# Side-chain changes in a minibinder against the toxin RatA

The target was RatA, the ribosome-associated toxin of the RatAB toxin-antitoxin module from Gammaproteobacteria.

Target sequence: MNILKRSALVPYTSRQMFELVNGIEDYPRFLPWCHSSKIISRTEEEVVAELEINWKGIHKSFTTRNRLYPYERMTIELINGPLKHMEGIWQFQPLDTHACKVLLDLEFEFAGGFIDRLFQPVFQHIANTLVDAFCKRATELYGHE

Starting minibinder sequence: MREIIRTLLIVKDSSGKIDPHEFYFYNNNYTLKQVIRLVKAFVKKEYANDGSAQILSLKVFYDDGTEEILVNI

This is the structural model for those sequences.
């Protein structure tokens, strides 16, 4: 079992950060590991999406179900993919009218085997840099305000 | 110019409990002044019901491997 806990403070609102993270359709535009994203279903309470990783010699797809609690949190659950298990929660906690704390808690487990050992360092890097990538994107989108 | 990549904030609450908080600030070109502002906003919000909560220190880590410790902020 691998556990990631990351917090960042950003000068953007919880709504801005929630909407950015929930914009799964845009992931290929700024996440270097993400080749494509496809929304399978979307409601006010849930998004099911398929993401394709094509990066550093790894070509893998996974499907997630995210439950939405605008604009304070969303959960992530792996439905199908190259992991034995993955669950997570994004939280967006307002600090004042212009700032929020962004938290990611992620738990995951690799399936094992030789092929998964080649995937493991790539996925670990992706997980470790997820908060970074969204905070950088927020600056690109909102940093002129 | 070196960039701030993370911070370690130490807060002492009114009961004397020491609360560490770690925040990441990746490649966003935040100045030290902006980071201090965000940290203070966090403390104000997180300890809103504890008017005697006190920042003991803020340790700042830079992308070049250097670090500094701020007190009395």
């Amino acid at each position: 079992m691998n556990i990631l806990k990351r917090s960042a403070l950003v000068p953007y609102t919880s709504r801005q950060m929630f909407e950015l993270v929930n914009g799964i359709e845009d992931y290929p535009r700024f996440l270097p590991w993400c080749h494509s994203s496809k929304i399978i279903s979307r409601t006010e309470e849930e998004v099911v999406a398929e993401l394709e990783i094509n990066w550093k010699g790894i070509h893998k797809s996974f499907t997630t179900r995210n439950r939405l609690y605008p604009y304070e949190r969303m959960t992530i659950e792996l439905i199908n993919g190259p992991l034995k298990h993955m669950e997570g929660i994004w939280q967006f906690q307002p600090l004042d009218t212009h700032a929020c704390k962004v938290l990611l808690d992620l738990e995951f487990e690799f399936a094992g085997g030789f092929i998964d050992r080649l995937f493991q360092p790539v996925f670990q890097h992706i997980a470790n840099t997820l908060v970074d990538a969204f905070c950088k994107r927020a600056t690109e989108l909102y940093g002129h305000e | 110019m070196r960039e701030i990549i993370r911070t370690l904030l130490i807060v002492k609450d009114s009961s004397g409990k020491i609360d560490p908080h770690e925040f990441y600030f990746y490649n966003n070109n935040y100045t030290l002044k902006q980071v201090i502002r965000l940290v203070k906003a966090f403390v104000k919000k997180e300890y809103a019901n504890d008017g005697s909560a006190q920042i003991l220190s803020l340790k700042v880590f830079y992308d070049d491997g250097t670090e500094e410790i701020l007190v009395n902020i």

All structures and binding effects described here were predicted by computation, and none was measured in an experiment.

Round 1. V39A, in the binder's helix, was computed to be unfavorable relative to the starting design. Val39 had only grazed the target's Leu9, yet with alanine there the binder could not be placed on the target with confidence. So slight a contact hardly explained the result, and the valine may have mattered more for supporting the helix within the binder's own fold. The starting sequence remained the working design.

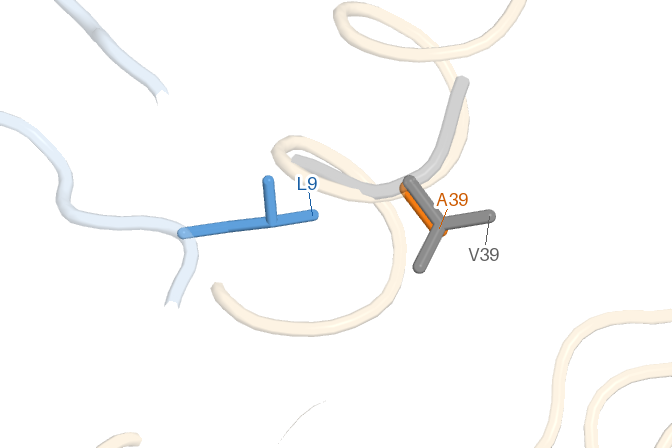
V39A beside target Leu9, with the old side chain in gray, the new one in orange and the target in blue. Here and below, any dashes link polar atoms that lie close in one sampled model; the text counts only contacts that most of the models share.

Round 2. Predicted affinity decreased sharply with L38S, one position earlier in the helix. Leu38 had rested against the target's Leu9, Val10 and Pro11, a nonpolar stretch where a strand runs into a loop. The serine variant gave no reliable bound structure, but a short, polar side chain would probably leave bare the surface that leucine had covered. Leu38 was retained.

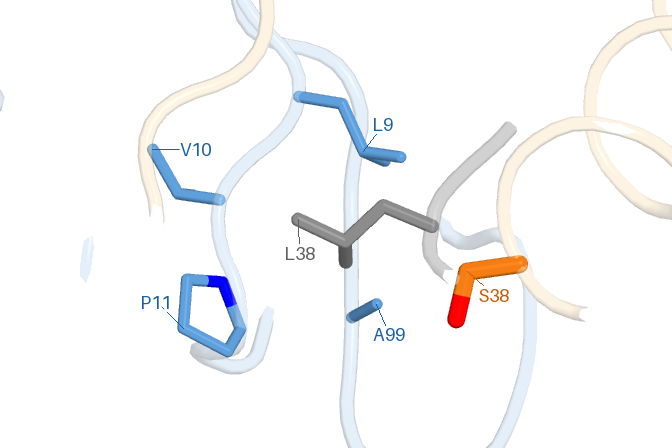
L38S with target residues Leu9, Val10, Pro11 and Ala99.

Round 3. Y26H, in the loop after the binder's second strand, left predicted affinity essentially unchanged. Tyr26 had lain against Asp132 on a target helix, whereas the smaller histidine only brushed it. Loosening this contact had little apparent cost, which suggested that the tyrosine ring gained little from lying beside an acidic residue. The mutation was not adopted.

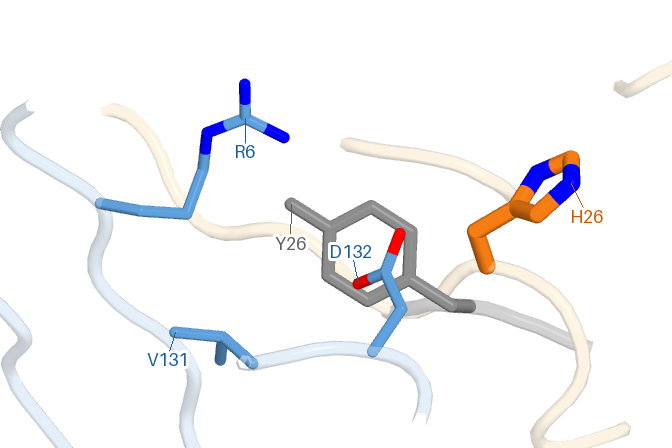
Y26H with target residues Arg6, Val131 and Asp132.

Round 4. The calculation neither favored nor disfavored E22S, in the binder's second strand. Glu22 had made only glancing contact with the target's Ser7, and the new serine formed a hydrogen bond to that residue through its backbone. An added hydrogen bond need not bring a net gain, since polar groups must give up water to pair with each other. The working design kept Glu22.

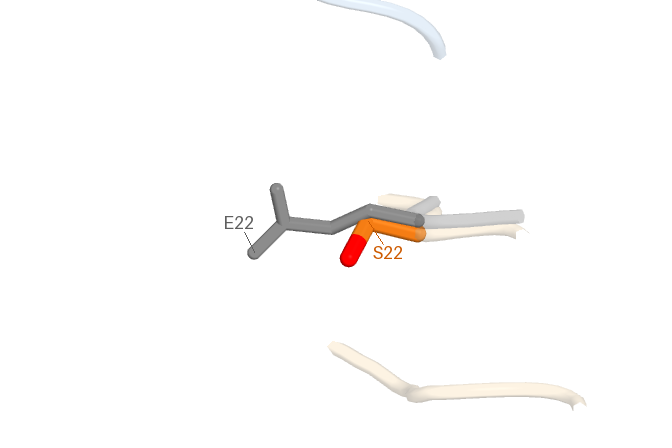
E22S on the binder, with no target residue near enough to be drawn.

Round 5. Y30W, in the loop leading into the binder's helix, was computed to be neutral. Tyr30 had sat against the target's Pro11, and tryptophan held that contact while also reaching the target's His144. Aromatic rings often pair well with proline, but the extra reach of the larger ring seemed to add nothing useful, and Tyr30 stayed.

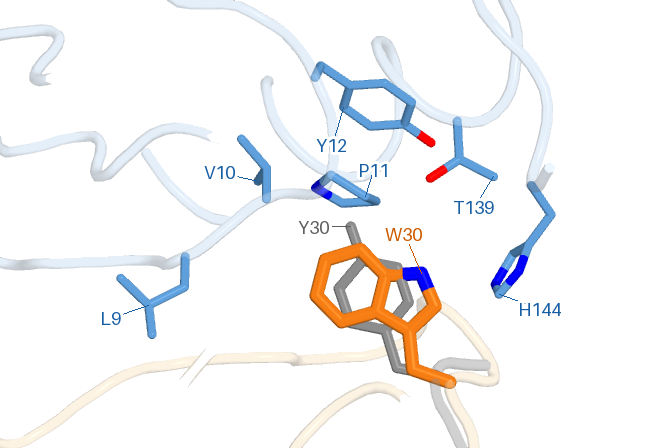
Y30W with target residues Leu9, Val10, Pro11, Tyr12, Thr139 and His144.

Round 6. F25V, just past the end of the binder's second strand, was expected to have little effect on affinity. Phe25 had leaned on the target's Leu9, while valine found no lasting partner. Elsewhere, the backbone of binder Glu22 gained a hydrogen bond to target Ser7, and binder Asn28 lost one to target Thr139. Either these changes balanced out or the phenyl ring had offered little net benefit. The working design was unchanged.

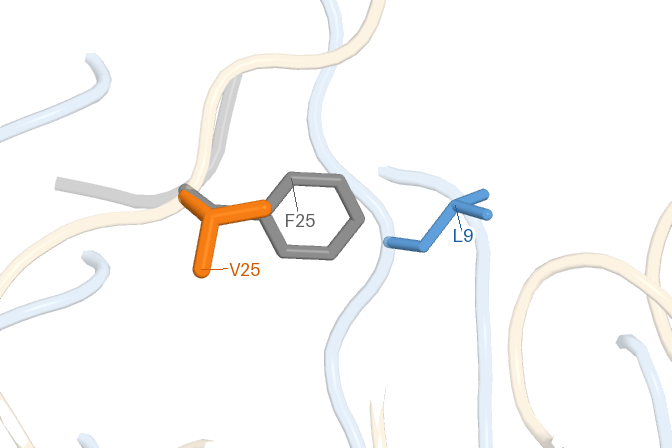
F25V beside target Leu9.

Round 7. Together, Y24W in the second strand and V39F and F42W in the helix were predicted to diminish binding greatly. In the working design, Tyr24 lay along the target's Arg6 and shared a backbone-to-backbone hydrogen bond with its Ser7. Binder Phe42 nestled among target Leu9, Leu95 and Lys101, and binder Val39 just reached the same Leu9. With all three enlarged, no dependable complex emerged. Crowding was a plausible cause, although no single mutation could be blamed, and all three were discarded.

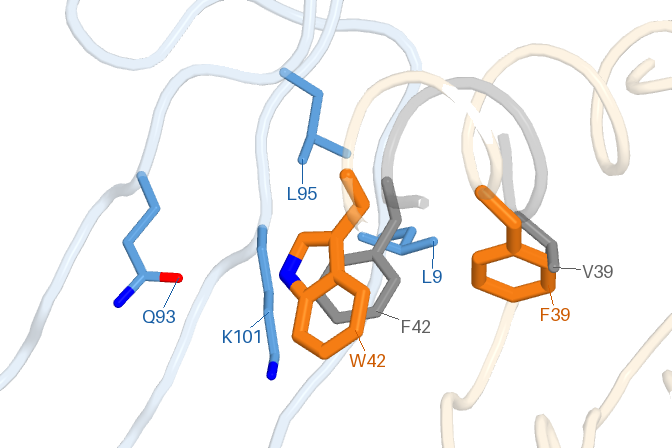
F42W and V39F with target residues Leu9, Gln93, Leu95 and Lys101.

Round 8. With F25I, predicted affinity stayed about level. Like valine, isoleucine gave up the contact with target Leu9 without finding a stable replacement, and the backbone of binder Glu22 again bonded to target Ser7. Three hydrophobic side chains had now performed alike at this loop position, whether or not they reached Leu9. Isoleucine was not carried forward.

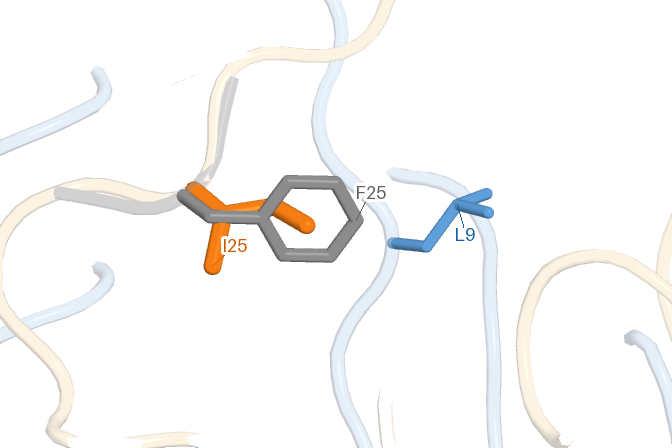
F25I beside target Leu9.

Round 9. With F25S, predicted affinity increased greatly. Where phenylalanine had touched Leu9 on the target's strand, serine settled against Val131, Asp132 and Cys135 on the target's helix and formed a hydrogen bond to the backbone of Asp132. Meanwhile, binder Tyr26 lost its packing against Asp132, and binder Asn28 lost its hydrogen bond to target Thr139. A small polar residue may have let the loop fit against the helix in a way that phenylalanine, valine and isoleucine did not. F25S entered the working design.

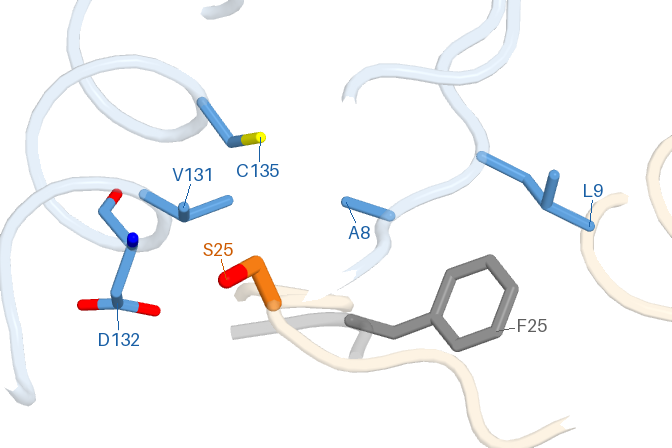
F25S with target residues Ala8, Leu9, Val131, Asp132 and Cys135.

Round 10. A41L, in the binder's helix, made no appreciable difference to predicted binding. Ala41 had scarcely reached Leu95 and Asp96 on a target strand, and the longer leucine made full contact with both. Any benefit of covering the nonpolar Leu95 may have been offset by placing a hydrocarbon next to the charged Asp96. The mutation was not taken up in this round.

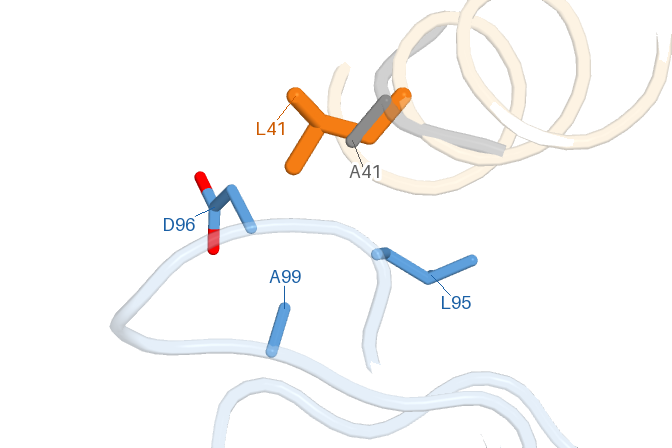
A41L with target residues Leu95, Asp96 and Ala99.

Round 11. Y24Q, in the second strand, was strongly disfavored by the calculation. Glutamine preserved both the packing against target Arg6 and the backbone pairing with target Ser7, and it added a side-chain hydrogen bond to the Ser7 backbone. Binder Glu22 and Ser25 also gained hydrogen bonds, to target Ser7 and Asp132 respectively, while binder Phe23 lost its contact with Ser7. These contacts did not readily explain so large a penalty. One possibility was that a flat, rigid ring supported the arginine and the paired strands better than a flexible amide could. Tyr24 was kept.

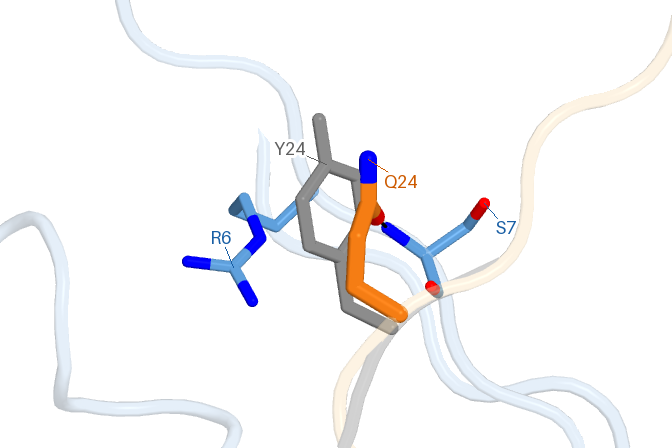
Y24Q with target residues Arg6 and Ser7.

Round 12. The loop mutation Y26K was predicted to boost binding. In the working design, Tyr26 had only skimmed target Leu9, whereas lysine lay against target Asp132. A positive side chain near a negative one was a reasonable explanation, although no salt bridge was seen. Neighboring binder residues shifted too: Phe23 reached target Ala8, Tyr24 formed a hydrogen bond to target Arg6, and Asn28 met target Cys135. Binder Ser25 lost its packing against Val131 and Asp132 along with its hydrogen bond, hinting that its value lay more in its small size than in that bond. Y26K joined F25S in the working design.

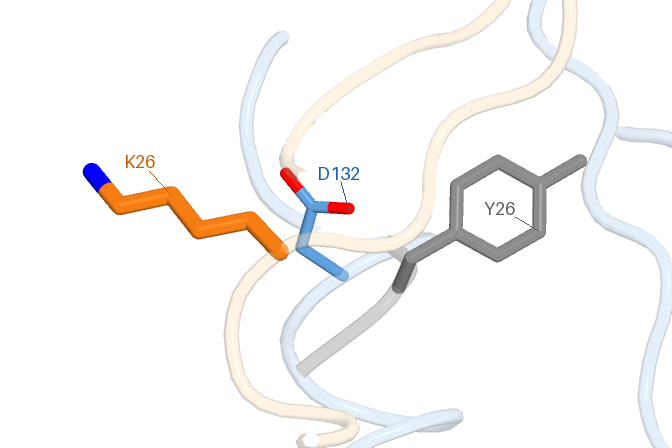
Y26K beside target Asp132, with the previous binder superimposed on the new pose.

Round 13. F23M, in the second strand, was expected to reduce affinity by a wide margin. Phe23 had covered the target's Ser7, Ala8, Leu9 and Lys101, and methionine reached all of these except Ala8. The penalty seemed large for that loss alone. A broad, rigid ring probably filled this surface better than a thin, flexible chain, even one touching mostly the same residues. Phe23 stayed in place.

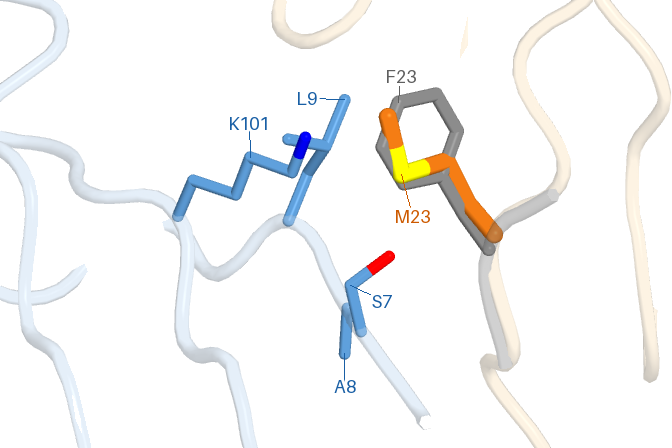
F23M with target residues Ser7, Ala8, Leu9 and Lys101.

Round 14. Y24H, at the next strand position, was computed to be about neutral. Histidine reproduced the tyrosine's packing and hydrogen bond with target Arg6, as well as its backbone pairing with target Ser7. Set beside the glutamine result, this suggested that a modestly sized aromatic ring was the useful feature, as such rings can stack against arginine's flat charged group. The working design retained tyrosine.

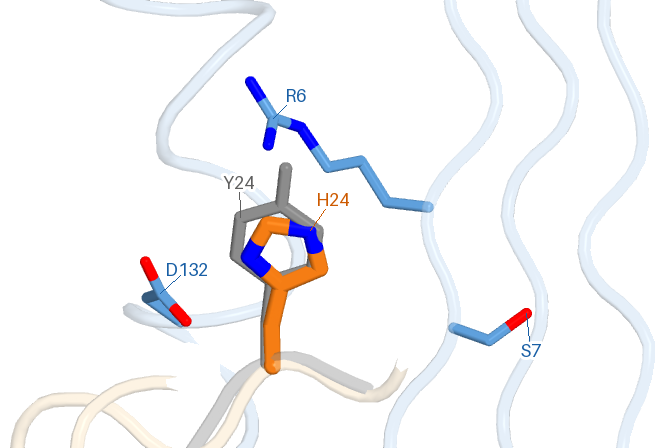
Y24H with target residues Arg6, Ser7 and Asp132.

Round 15. The combination of F23V in the strand, N28D in the loop and L38H in the helix was computed to be highly unfavorable. Binder Phe23 and Leu38 had between them covered the target from Ser7 to Pro11, while binder Asn28 had touched target Cys135 and bonded to the backbone of target Lys136. The variant had no trustworthy bound arrangement. Earlier rounds made positions 23 and 38 the likely sources of the loss, but the three effects could not be separated, and none of the mutations was kept.

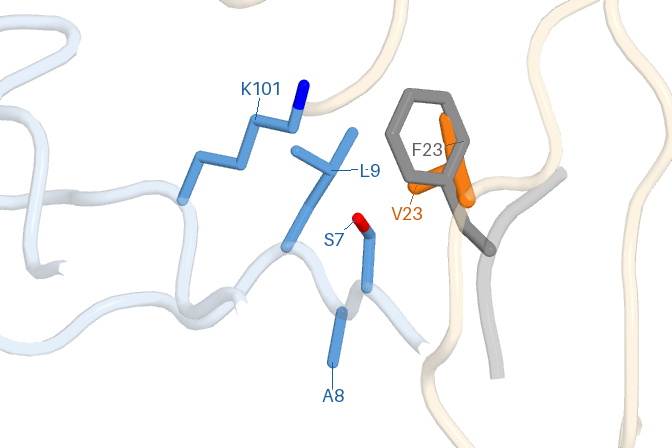
F23V with target residues Ser7, Ala8, Leu9 and Lys101, the variant being superimposed on the earlier design's pose.

Round 16. The combination of N27G and N28S in the loop with A41L in the helix was expected to enhance affinity. Asn27 had rested on target Lys136, which glycine hardly touched. Ser28 gave up the asparagine's hydrogen bond and only grazed target Cys135, Lys136 and Thr139, while Leu41 again made fuller contact than alanine with target Leu95 and Asp96. Because A41L alone had been neutral in an earlier background, the gain might have come from a less strained loop or from the mutations acting together. All three were carried into the working design.

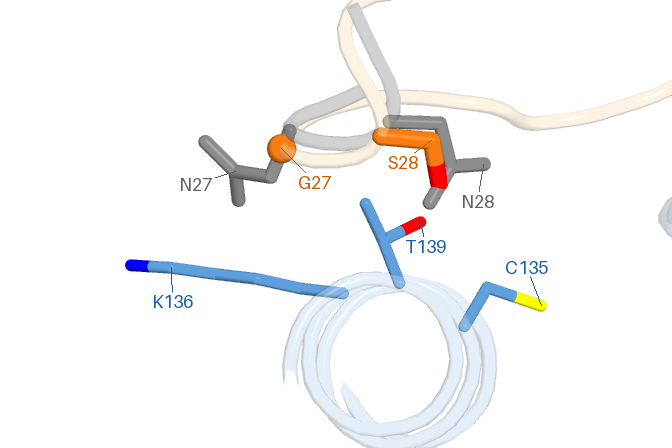
N28S and N27G with target residues Cys135, Lys136 and Thr139.

Round 17. K26A, S28T and Y30L, all in the binder's loop, together left predicted affinity about where it was. Ala26 still touched target Asp132 but lacked the hydrogen bond that the backbone of Lys26 had made to it. Thr28 engaged the target more closely than serine had, packing against Cys135 and bonding through its backbone to Thr139. Leu30 took over the tyrosine's contact with target Pro11, and binder Lys45 lost its contact with target Leu95. Gains and losses may have canceled, so the mutations were not necessarily neutral individually. They were not adopted.

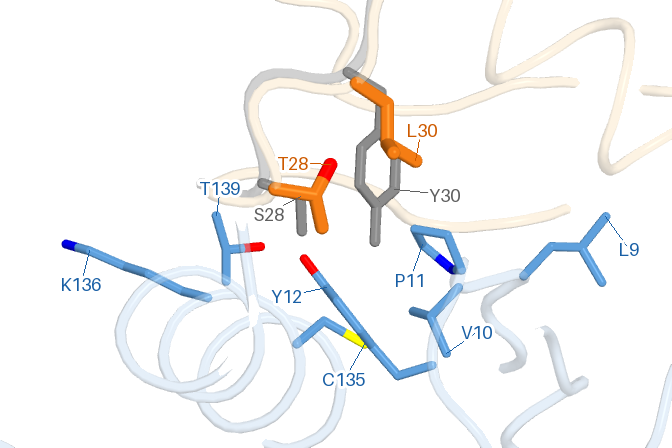
Y30L and S28T with target residues Leu9, Val10, Pro11, Tyr12, Cys135, Lys136 and Thr139.

The best design overall was the one from round 16, carrying F25S, Y26K, N27G, N28S and A41L. The calculation strongly favored it over the starting design, and its interface was predicted with confidence.

Final minibinder sequence: MREIIRTLLIVKDSSGKIDPHEFYSKGSNYTLKQVIRLVKLFVKKEYANDGSAQILSLKVFYDDGTEEILVNI

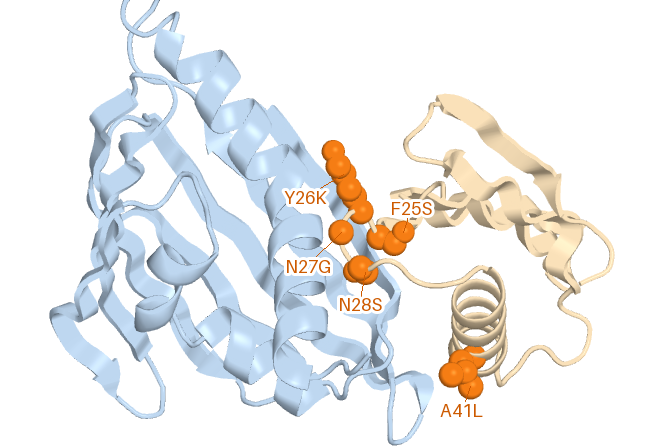
The whole final complex, with the target in pale blue, the binder in pale orange and the side chains that differ from the start as orange spheres.

Taken together, the predictions favored a binder that covered the target's strand around Leu9 with well-fitted hydrophobic side chains. That meant phenylalanine at binder position 23, over target Ser7 to Leu9 and Lys101, and leucine at position 38, over target Leu9 to Pro11. Position 24 paired its backbone with target Ser7 and did best with tyrosine or histidine against target Arg6. From the binder's helix, Phe42 spanned target Leu9, Leu95 and Lys101, with Leu41 and Lys45 also meeting Leu95, although none of these three was shown to be essential on its own.

Facing the target's helix, the predictions favored serine at binder position 25, lysine at 26 beside target Asp132, and, in company with Leu41, small residues at 27 and 28. Position 30 was tolerant, with tyrosine, tryptophan or leucine each reaching target Pro11. The calculation disfavored removing the ring at 23 or 24, putting a small polar residue at 38, trimming Val39 to alanine, and enlarging positions 24, 39 and 42 together. Extra hydrogen bonds or contacts were not, by themselves, a dependable sign of higher predicted affinity.